Designing a nanobody against an ester cyclase

Target, ester cyclase: MEEARNITVRSCEVFNDHDERPPNVAEFTFEAPGGVRLEGREPAASYDKARLKGFPNARRTVQNEVVSGPWVVQECTVEGRHSDPLDGPAGIISATGREVVVKCVHIGRYENGFATDVKLYYDQIDLLTQLGLMSEPA

Starting nanobody, numbered sequentially along the chain: QVQLQESGGGLVQAGGSLRLSCAVSGITVKIFYMYWYRQAPGKQRELVAIILPNGRQFYADSAKGRFTISRDNTKNTVYLQMDNLKPEDTAVYYCNAQQIADNYWGQGTQVTVSS

Modelled complex:
């Protein structure tokens, strides 16, 4: 319980400091919206680096956390300004200058203090709408 | 196994209309987020329209009021009706299907709008 929370707090600090991470000790799987499925020792770091490129001031805040055995579920908010080109699932999105607040859910499985499975969920349509790229008809 | 096949592109005069089709096999369009993208030469690919599983529709500003996305679940097909076409609509148009862990692309269909 306490160790799992410490791991997730530290992961949030690394994201917010925009630090590089050494490879994970073990291989793990990472999944995210847009058909992202990565395996290896660095898949989450590679994903975050691509996203932080478009949002260089991004900050992640854990709003709620549920722990059950090896599983940790986090409700998060990521805030940032889209000030740089963003490498998305359909190609590069030129900087919009828009500020976004994205709610997401992070589901991680941890063994011996290391990730074994990580899944990220967020509403892609909400993000595109906040970026001003899409809107519903009036 | 999954296949998205666009058709209906071609050459049209400004002010004209075209209807693009995306025939889909291997997945059910009703439960996917279905997108139309376009890419003009030398430009980045841009989002045009989205239809959600629940039927809600979203459009880029360049498309609103002129383009309409729709879906026929019995034919497993998504459409893009393009009206009042302009030369700046000239592009390759791509059909795209996404779900949580899935992201499928068609090969594209060329739309050319002459002045």
């Amino acid at each position: 319980m306490e160790e799992a929370r410490n791991i997730t707090v530290r992961s949030c600090e690394v994201f917010n400091d925009h630090d590089e991470r050494p490879p994970n000790v073990a291989e793990f799987t990472f999944e995210a919206p847009g058909g992202v499925r990565l395996e290896g020792r660095e898949p989450a770091a590679s994903y975050d680096k691509a996203r932080l490129k478009g949002f260089p001031n991004a900050r992640r805040t854990v709003q709620n956390e549920v722990v059950s055995g090896p599983w940790v579920v986090q409700e998060c908010t990521v805030e940032g300004r889209h000030s740089d080109p963003l490498d998305g699932p359909a190609g590069i999105i030129s900087a919009t200058g828009r500020e976004v607040v994205v709610k997401c859910v992070h589901i991680g499985r941890y063994e011996n203090g290391f990730a074994t499975d990580v899944k990220l969920y967020y509403d892609q349509i909400d993000l595109l709408t906040q970026l001003g790229l899409m809107s519903e008809p009036a | 196994q999954v296949q998205l096949q666009e058709s209906g592109g071609g050459l049209v005069q400004a002010g004209g209309s075209l209807r693009l089709s995306c025939a889909v096999s291997g997945i059910t369009v009703k439960i996917f987020y279905m997108y139309w993208y376009r890419q003009a030469p030398g430009k980045q690919r841009e989002l045009v329209a989205i239809i959600l599983p629940n039927g809600r529709q979203f459009y880029a500003d360049s498309a609103k009021g002129r383009f309409t996305i729709s879906r026929d679940n019995t034919k497993n097909t998504v459409y893009l009706q393009m009206d009042n076409l302009k030369p700046e609509d000239t592009a390759v148009y791509y059909c795209n299907a996404q779900q949580i862990a899935d992201n499928y692309w068609g090969q594209g269909t060329q739309v050319t709008v002459s002045s």

All structures and binding changes here come from computation, not measurement.

Variant 1. Q57R+N103A changes the binder's Gln57, in CDR2 at the fringe of target residues Ser135 to Pro137, and Asn103, in CDR3, which hydrogen-bonds to the backbone of target Gly34. Given this pair, the model expects improved binding, and it becomes the working design. Arg57 stays peripheral and Ala103 gives up the hydrogen bond, but CDR3 gains elsewhere: Gln98 meets target Gly34, Ala101 meets Glu31, and Asp102 forms a salt bridge with Arg37. A smaller residue at 103 may let the loop settle, although neither substitution is tested alone.

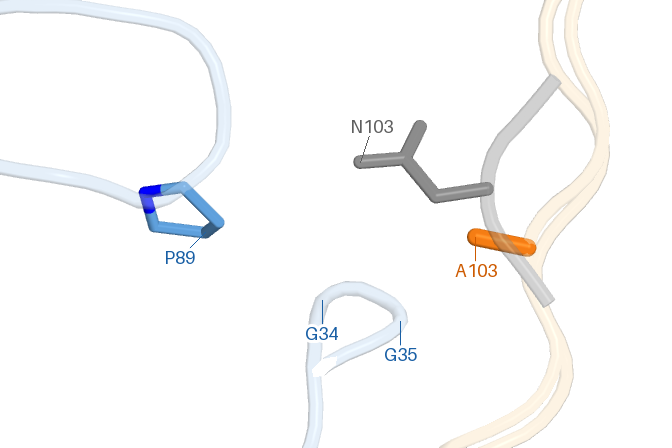
N103A beside target Gly34, Gly35 and Pro89, with the old side chain gray, the new one orange and the target blue. These views use one predicted model apiece and draw its polar contacts as dashes; only those that persist from model to model count as bonds in the text.

Variant 2. F58M+A101I replaces the binder's Phe58, which lies against target Ile125 and Met134 to Glu136, and Ala101, which touches Glu31 and Arg37. Calculations indicate that the pair disfavors complex formation, so it is dropped. Met58 keeps the same neighbors, while Ile101 loses Arg37. A flexible chain may cover this patch less well than a flat ring, or branched isoleucine may fit the loop poorly.

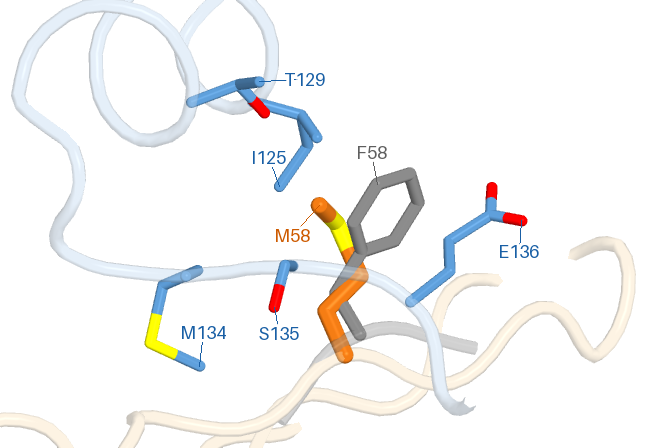
F58M among target Ile125, Thr129 and Met134 to Glu136.

Variant 3. L52M+D102A alters the binder's Leu52, a CDR2 contact with target Ile125, and Asp102, the partner of Arg37. The pair may make the binder less potent than the working design, which stands. Met52 still reaches Ile125, but Ala102 cannot form the salt bridge. Neighboring CDR3 contacts also vanish, including a backbone hydrogen bond from Ile100 to target Gly35, suggesting that the charge pair helps position the loop.

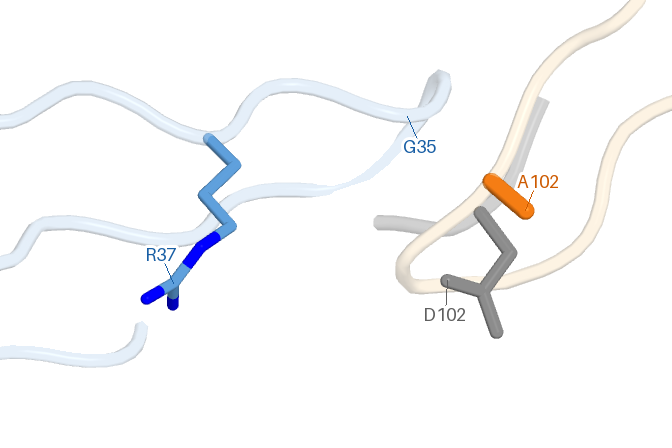
D102A near target Gly35 and Arg37.

Variant 4. A101E puts an acid where the binder's alanine touches target Glu31 and Arg37. Adding it is predicted to weaken binding, and it is not kept. Glu101 gains a salt bridge with target Lys119 and a hydrogen bond to Tyr121, but sits close to the like-charged Glu31. The Asp102 salt bridge and the Ile100 bond to Gly35 both disappear. Repulsion and these losses probably outweigh the new polar contacts.

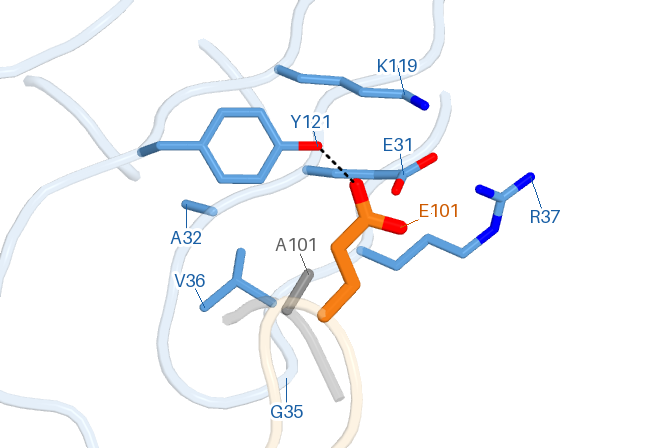
A101E with target Glu31, Arg37, Lys119 and Tyr121.

Variant 5. I50F+Y59H changes two CDR2 residues. The binder's Ile50 rests on target Ile125 and Met134, while Tyr59 lies against Pro137 and makes a backbone hydrogen bond with Ser135. This variant is predicted to bind far less avidly than the working design and is discarded. It cannot be placed reliably on the target, so its contacts are unknown. Crowding by Phe50 and loss of the tyrosine ring are both possible causes.

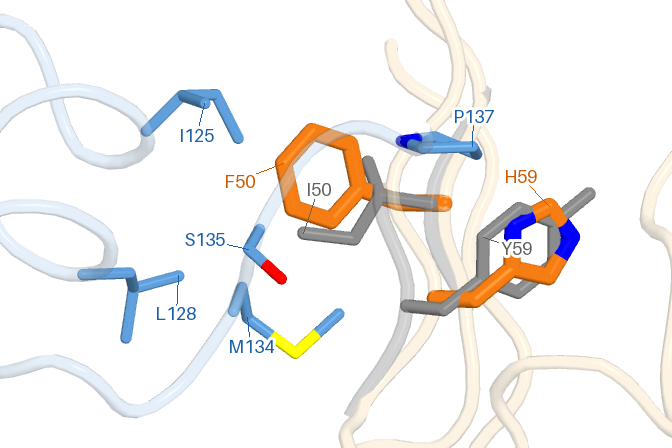
I50F+Y59H laid onto the earlier design's pose, near target Ile125, Met134, Ser135 and Pro137.

Variant 6. Y33N+Q98D replaces the binder's Tyr33, a CDR1 contact with target Ile125, and Gln98, which touches Gly34. The computed verdict is a probably worse binder, leaving the working design unchanged. Asn33 makes no lasting contact, although the binder's Tyr35 now leans on Ile125, and Asp98 hydrogen-bonds to the Gly34 backbone. Placing a charge against that loop may cost more than the bond returns, but the two effects cannot be separated.

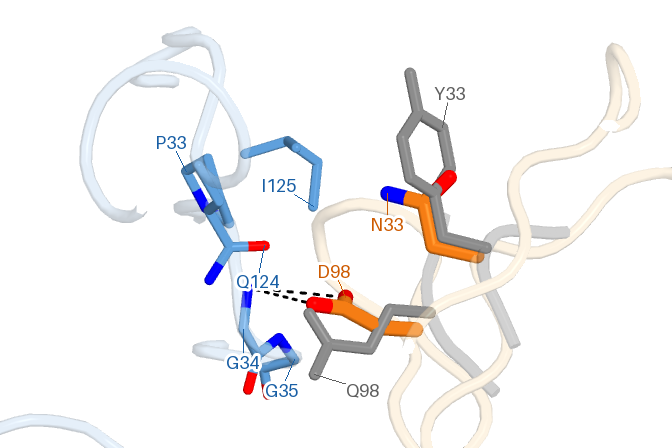
Y33N+Q98D near target Pro33 to Gly35, Gln124 and Ile125.

Variant 7. Y33D+Y35F again replaces the binder's Tyr33 on target Ile125, along with nearby Tyr35, which only grazes Gln124 and Ile125. Given these substitutions, the model expects improved binding, and both enter the working design. Asp33 has no stable partner, but Phe35 rests on Ile125, and the binder's Gln98 gains a hydrogen bond to target Gln124. Removing the hydroxyl may help the ring sit against this greasy helix residue, though the gain belongs to the pair.

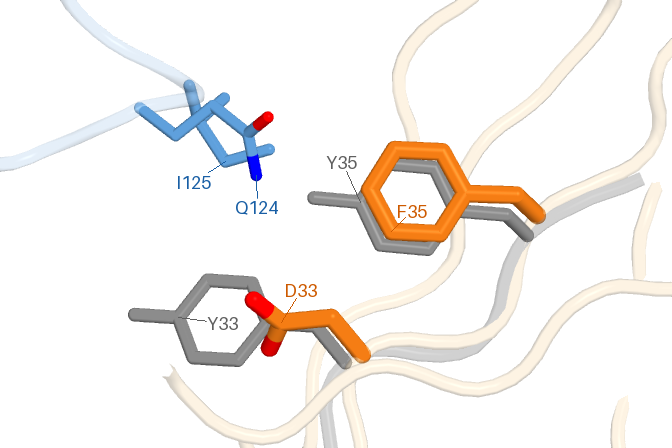
Y33D+Y35F beside target Gln124 and Ile125.

Variant 8. F58S+I100M changes the binder's Phe58, spanning target Ile125 and the Met134 loop, and Ile100, which touches Tyr121 and makes backbone hydrogen bonds with Gly34 and Gly35. Calculations indicate that this strongly disfavors complex formation, and it is set aside. Met100 preserves those contacts and adds Pro33. Ser58 hydrogen-bonds to Ser135 but loses Ile125, while the binder's Arg56 loses its salt bridge with Glu136 and Tyr59 leaves Pro137. The missing ring is the likelier cause, as it seems to organize this region.

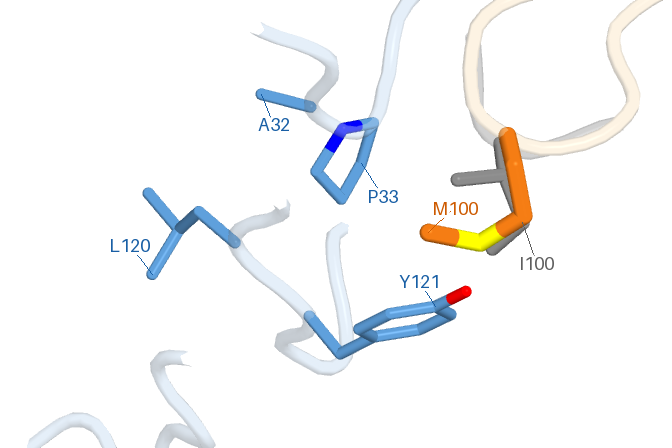
I100M with target Ala32, Pro33, Leu120 and Tyr121.

Variant 9. R57I+A103V alters two binder residues with only glancing contacts, Arg57 near target Ser135 to Pro137 and Ala103 near Gly34 and Gly35. The pair may leave the binder much less potent, so the working design stays. Ile57 remains peripheral. Val103 presses on both glycines, the binder's Gln98 loses Gly34, and the framework gains contacts with target Ala90 and Ile92. Valine may nudge CDR3 out of place, but the contacts do not explain so large a drop.

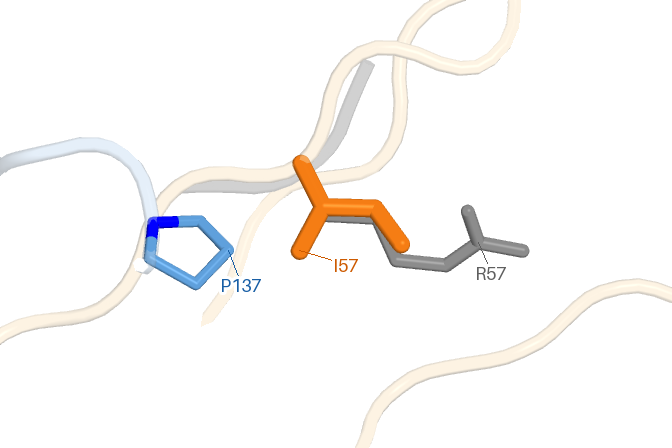
R57I near target Pro137.

Variant 10. F35Y+Y59H restores the hydroxyl to the binder's ring on target Ile125 and replaces Tyr59, the partner of Ser135 and Pro137. Adding both should, by prediction, make binding far weaker, and neither is retained. Tyr35 pulls back from Ile125, and His59 holds no consistent contact. The binder also loses the contacts of Leu47 with target Leu128, Lys64 with Ser135 and Ile100 with the Gly34 backbone. Both variants containing His59 fare badly, which casts suspicion on it without isolating it.

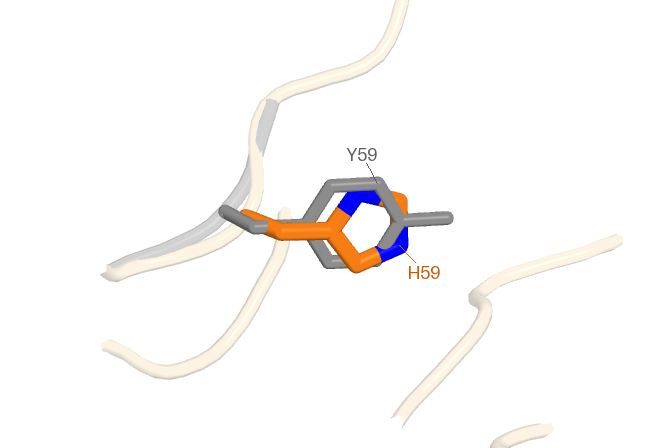
Y59H, with the old binder laid onto the new pose and no target residue close enough to draw.

Variant 11. Y59W+D102Y enlarges the binder's ring beside target Ser135 and Pro137 and replaces the acid paired with Arg37. This variant is predicted to bind much less avidly than the working design and goes no further. Trp59 keeps the tyrosine's contacts, whereas Tyr102 merely brushes target Gly35. As in variant 3, the lost salt bridge is the clearest suspect, although a cost from tryptophan cannot be excluded.

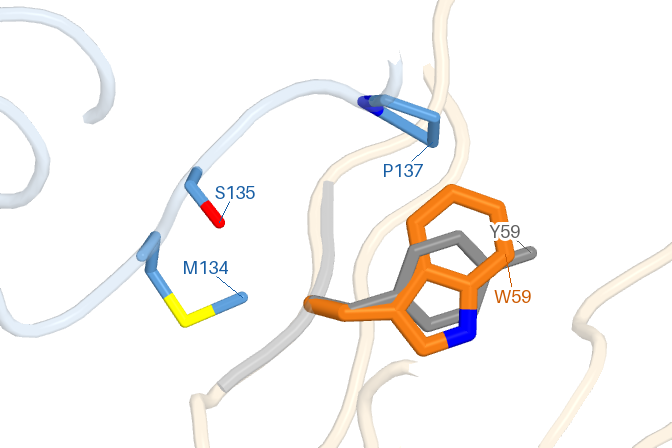
Y59W beside target Met134, Ser135 and Pro137.

Variant 12. Y59S+I100L shrinks the binder's Tyr59, which covers target Pro137, and reshapes Ile100, which touches Tyr121. The prediction is a probably poorer binder, so the working design is retained. Leu100 reproduces the isoleucine's contacts. Ser59 keeps the backbone bond to Ser135 but no longer reaches Pro137, and the binder's Leu47 loses target Leu128. The backbone bond alone may be insufficient without a ring against the proline.

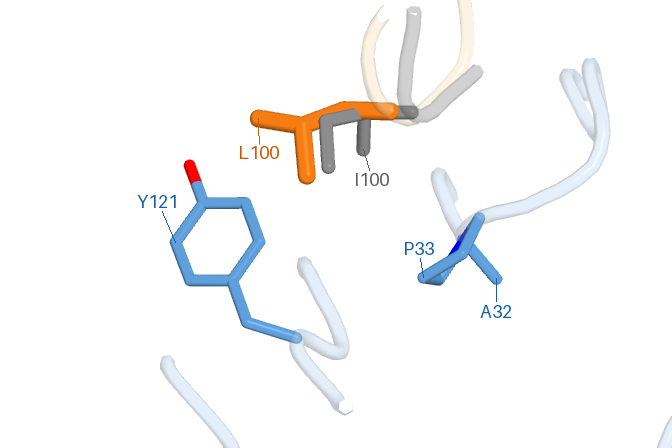
I100L with target Ala32, Pro33 and Tyr121.

Variant 13. A101L enlarges the binder's alanine next to target Glu31 and Arg37. Given this substitution, the model expects essentially unaltered binding, and Ala101 stays. Leu101 instead contacts target Ala32, Pro33, Lys119 and Tyr121, while the binder's Ile100 loses its backbone bonds to Gly34 and Gly35. The extra packing and the lost hydrogen bonds appear to cancel.

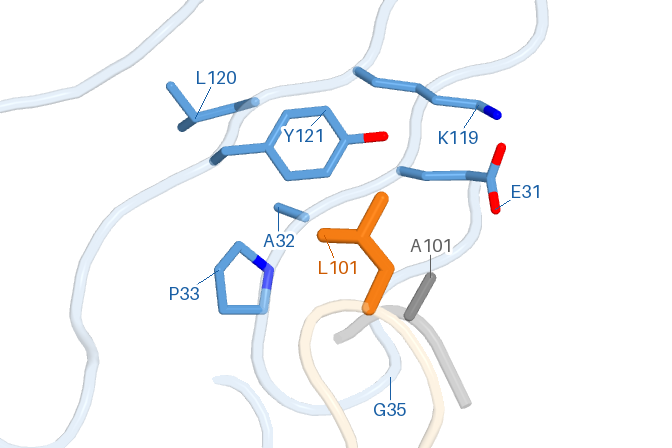
A101L among target Glu31 to Pro33, Gly35 and Lys119 to Tyr121.

Variant 14. F35L swaps the binder's ring on target Ile125 for an aliphatic side chain. Calculations indicate that it disfavors complex formation, so Phe35 remains. Leu35 finds no persistent contact, and the framework residues Leu47 and Trp105 lose target Leu128 and Ala90, respectively. Hydrophobicity alone seems insufficient here, and the ring's reach probably matters.

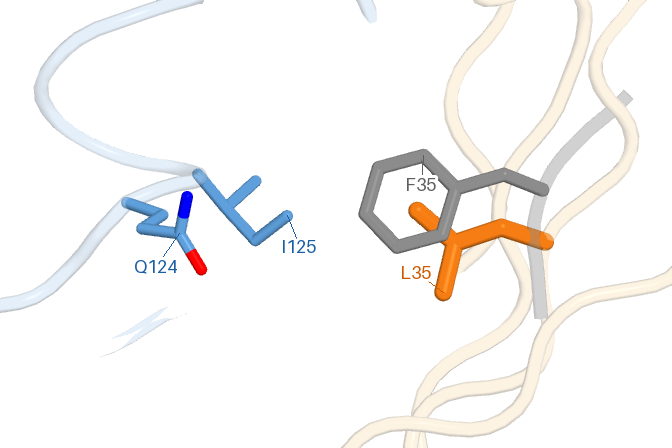
F35L near target Gln124 and Ile125.

Variant 15. I100F places a ring where the binder's isoleucine touches target Tyr121 and bonds through its backbone to Gly34 and Gly35. It may make the binder more potent, and it joins the working design. Phe100 contacts target Glu31, Ala32, Pro33, Lys119, Leu120 and Tyr121 while keeping the backbone bonds. It fills much the same site as Leu101 did, but without sacrificing those bonds, which probably explains the gain.

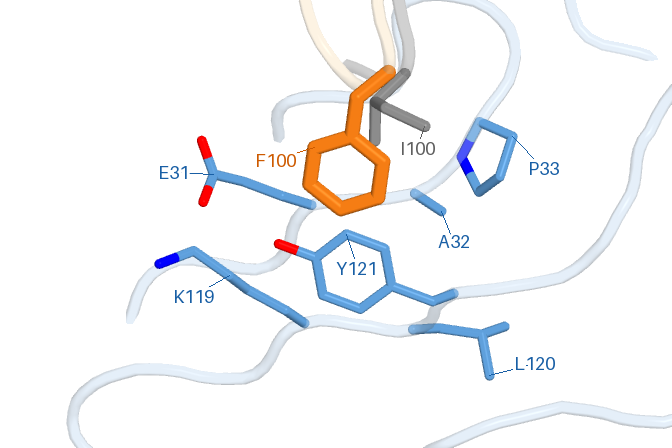
I100F among target Glu31 to Pro33 and Lys119 to Tyr121.

The best design carries Y33D+Y35F+Q57R+I100F+N103A. It is predicted to bind far better than the starting nanobody, with a confidently modelled interface.

Final sequence: QVQLQESGGGLVQAGGSLRLSCAVSGITVKIFDMFWYRQAPGKQRELVAIILPNGRRFYADSAKGRFTISRDNTKNTVYLQMDNLKPEDTAVYYCNAQQFADAYWGQGTQVTVSS

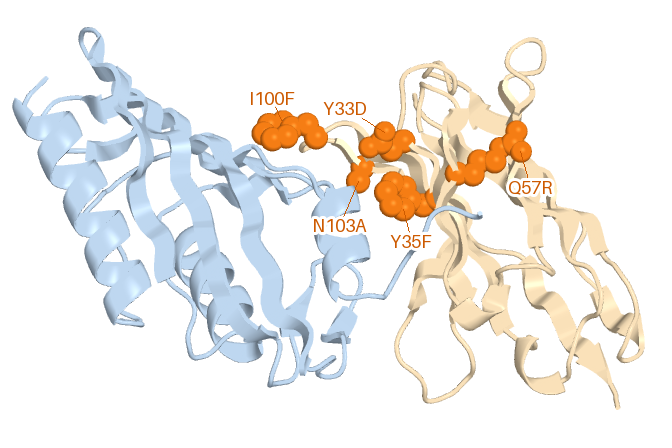
The final complex, with the target pale blue, the binder pale orange and the changed side chains as orange spheres.

The predictions favor a hydrophobic cover over target Ile125, Leu128 and Met134, supplied by the binder's Phe35, Leu47, Ile50, Leu52 and Phe58. Along the target's Ser135 to Pro137 loop, they favor keeping the binder's Tyr59, with Arg56 pairing with Glu136 and Lys64 bonding to Ser135. In CDR3, they favor phenylalanine at 100 to fill the site between target Pro33 and Tyr121, intact backbone bonds to Gly34 and Gly35, and aspartate at 102 for Arg37. Alanine serves at 101 and 103.

The predictions argue against an acid at binder position 101, near target Glu31, and against leucine at 35. On evidence from paired substitutions only, they also discourage replacing Phe58, Tyr59 or Asp102, or enlarging Ile50 or Ala103. Added contacts appear most useful when the existing backbone bonds and salt bridges survive.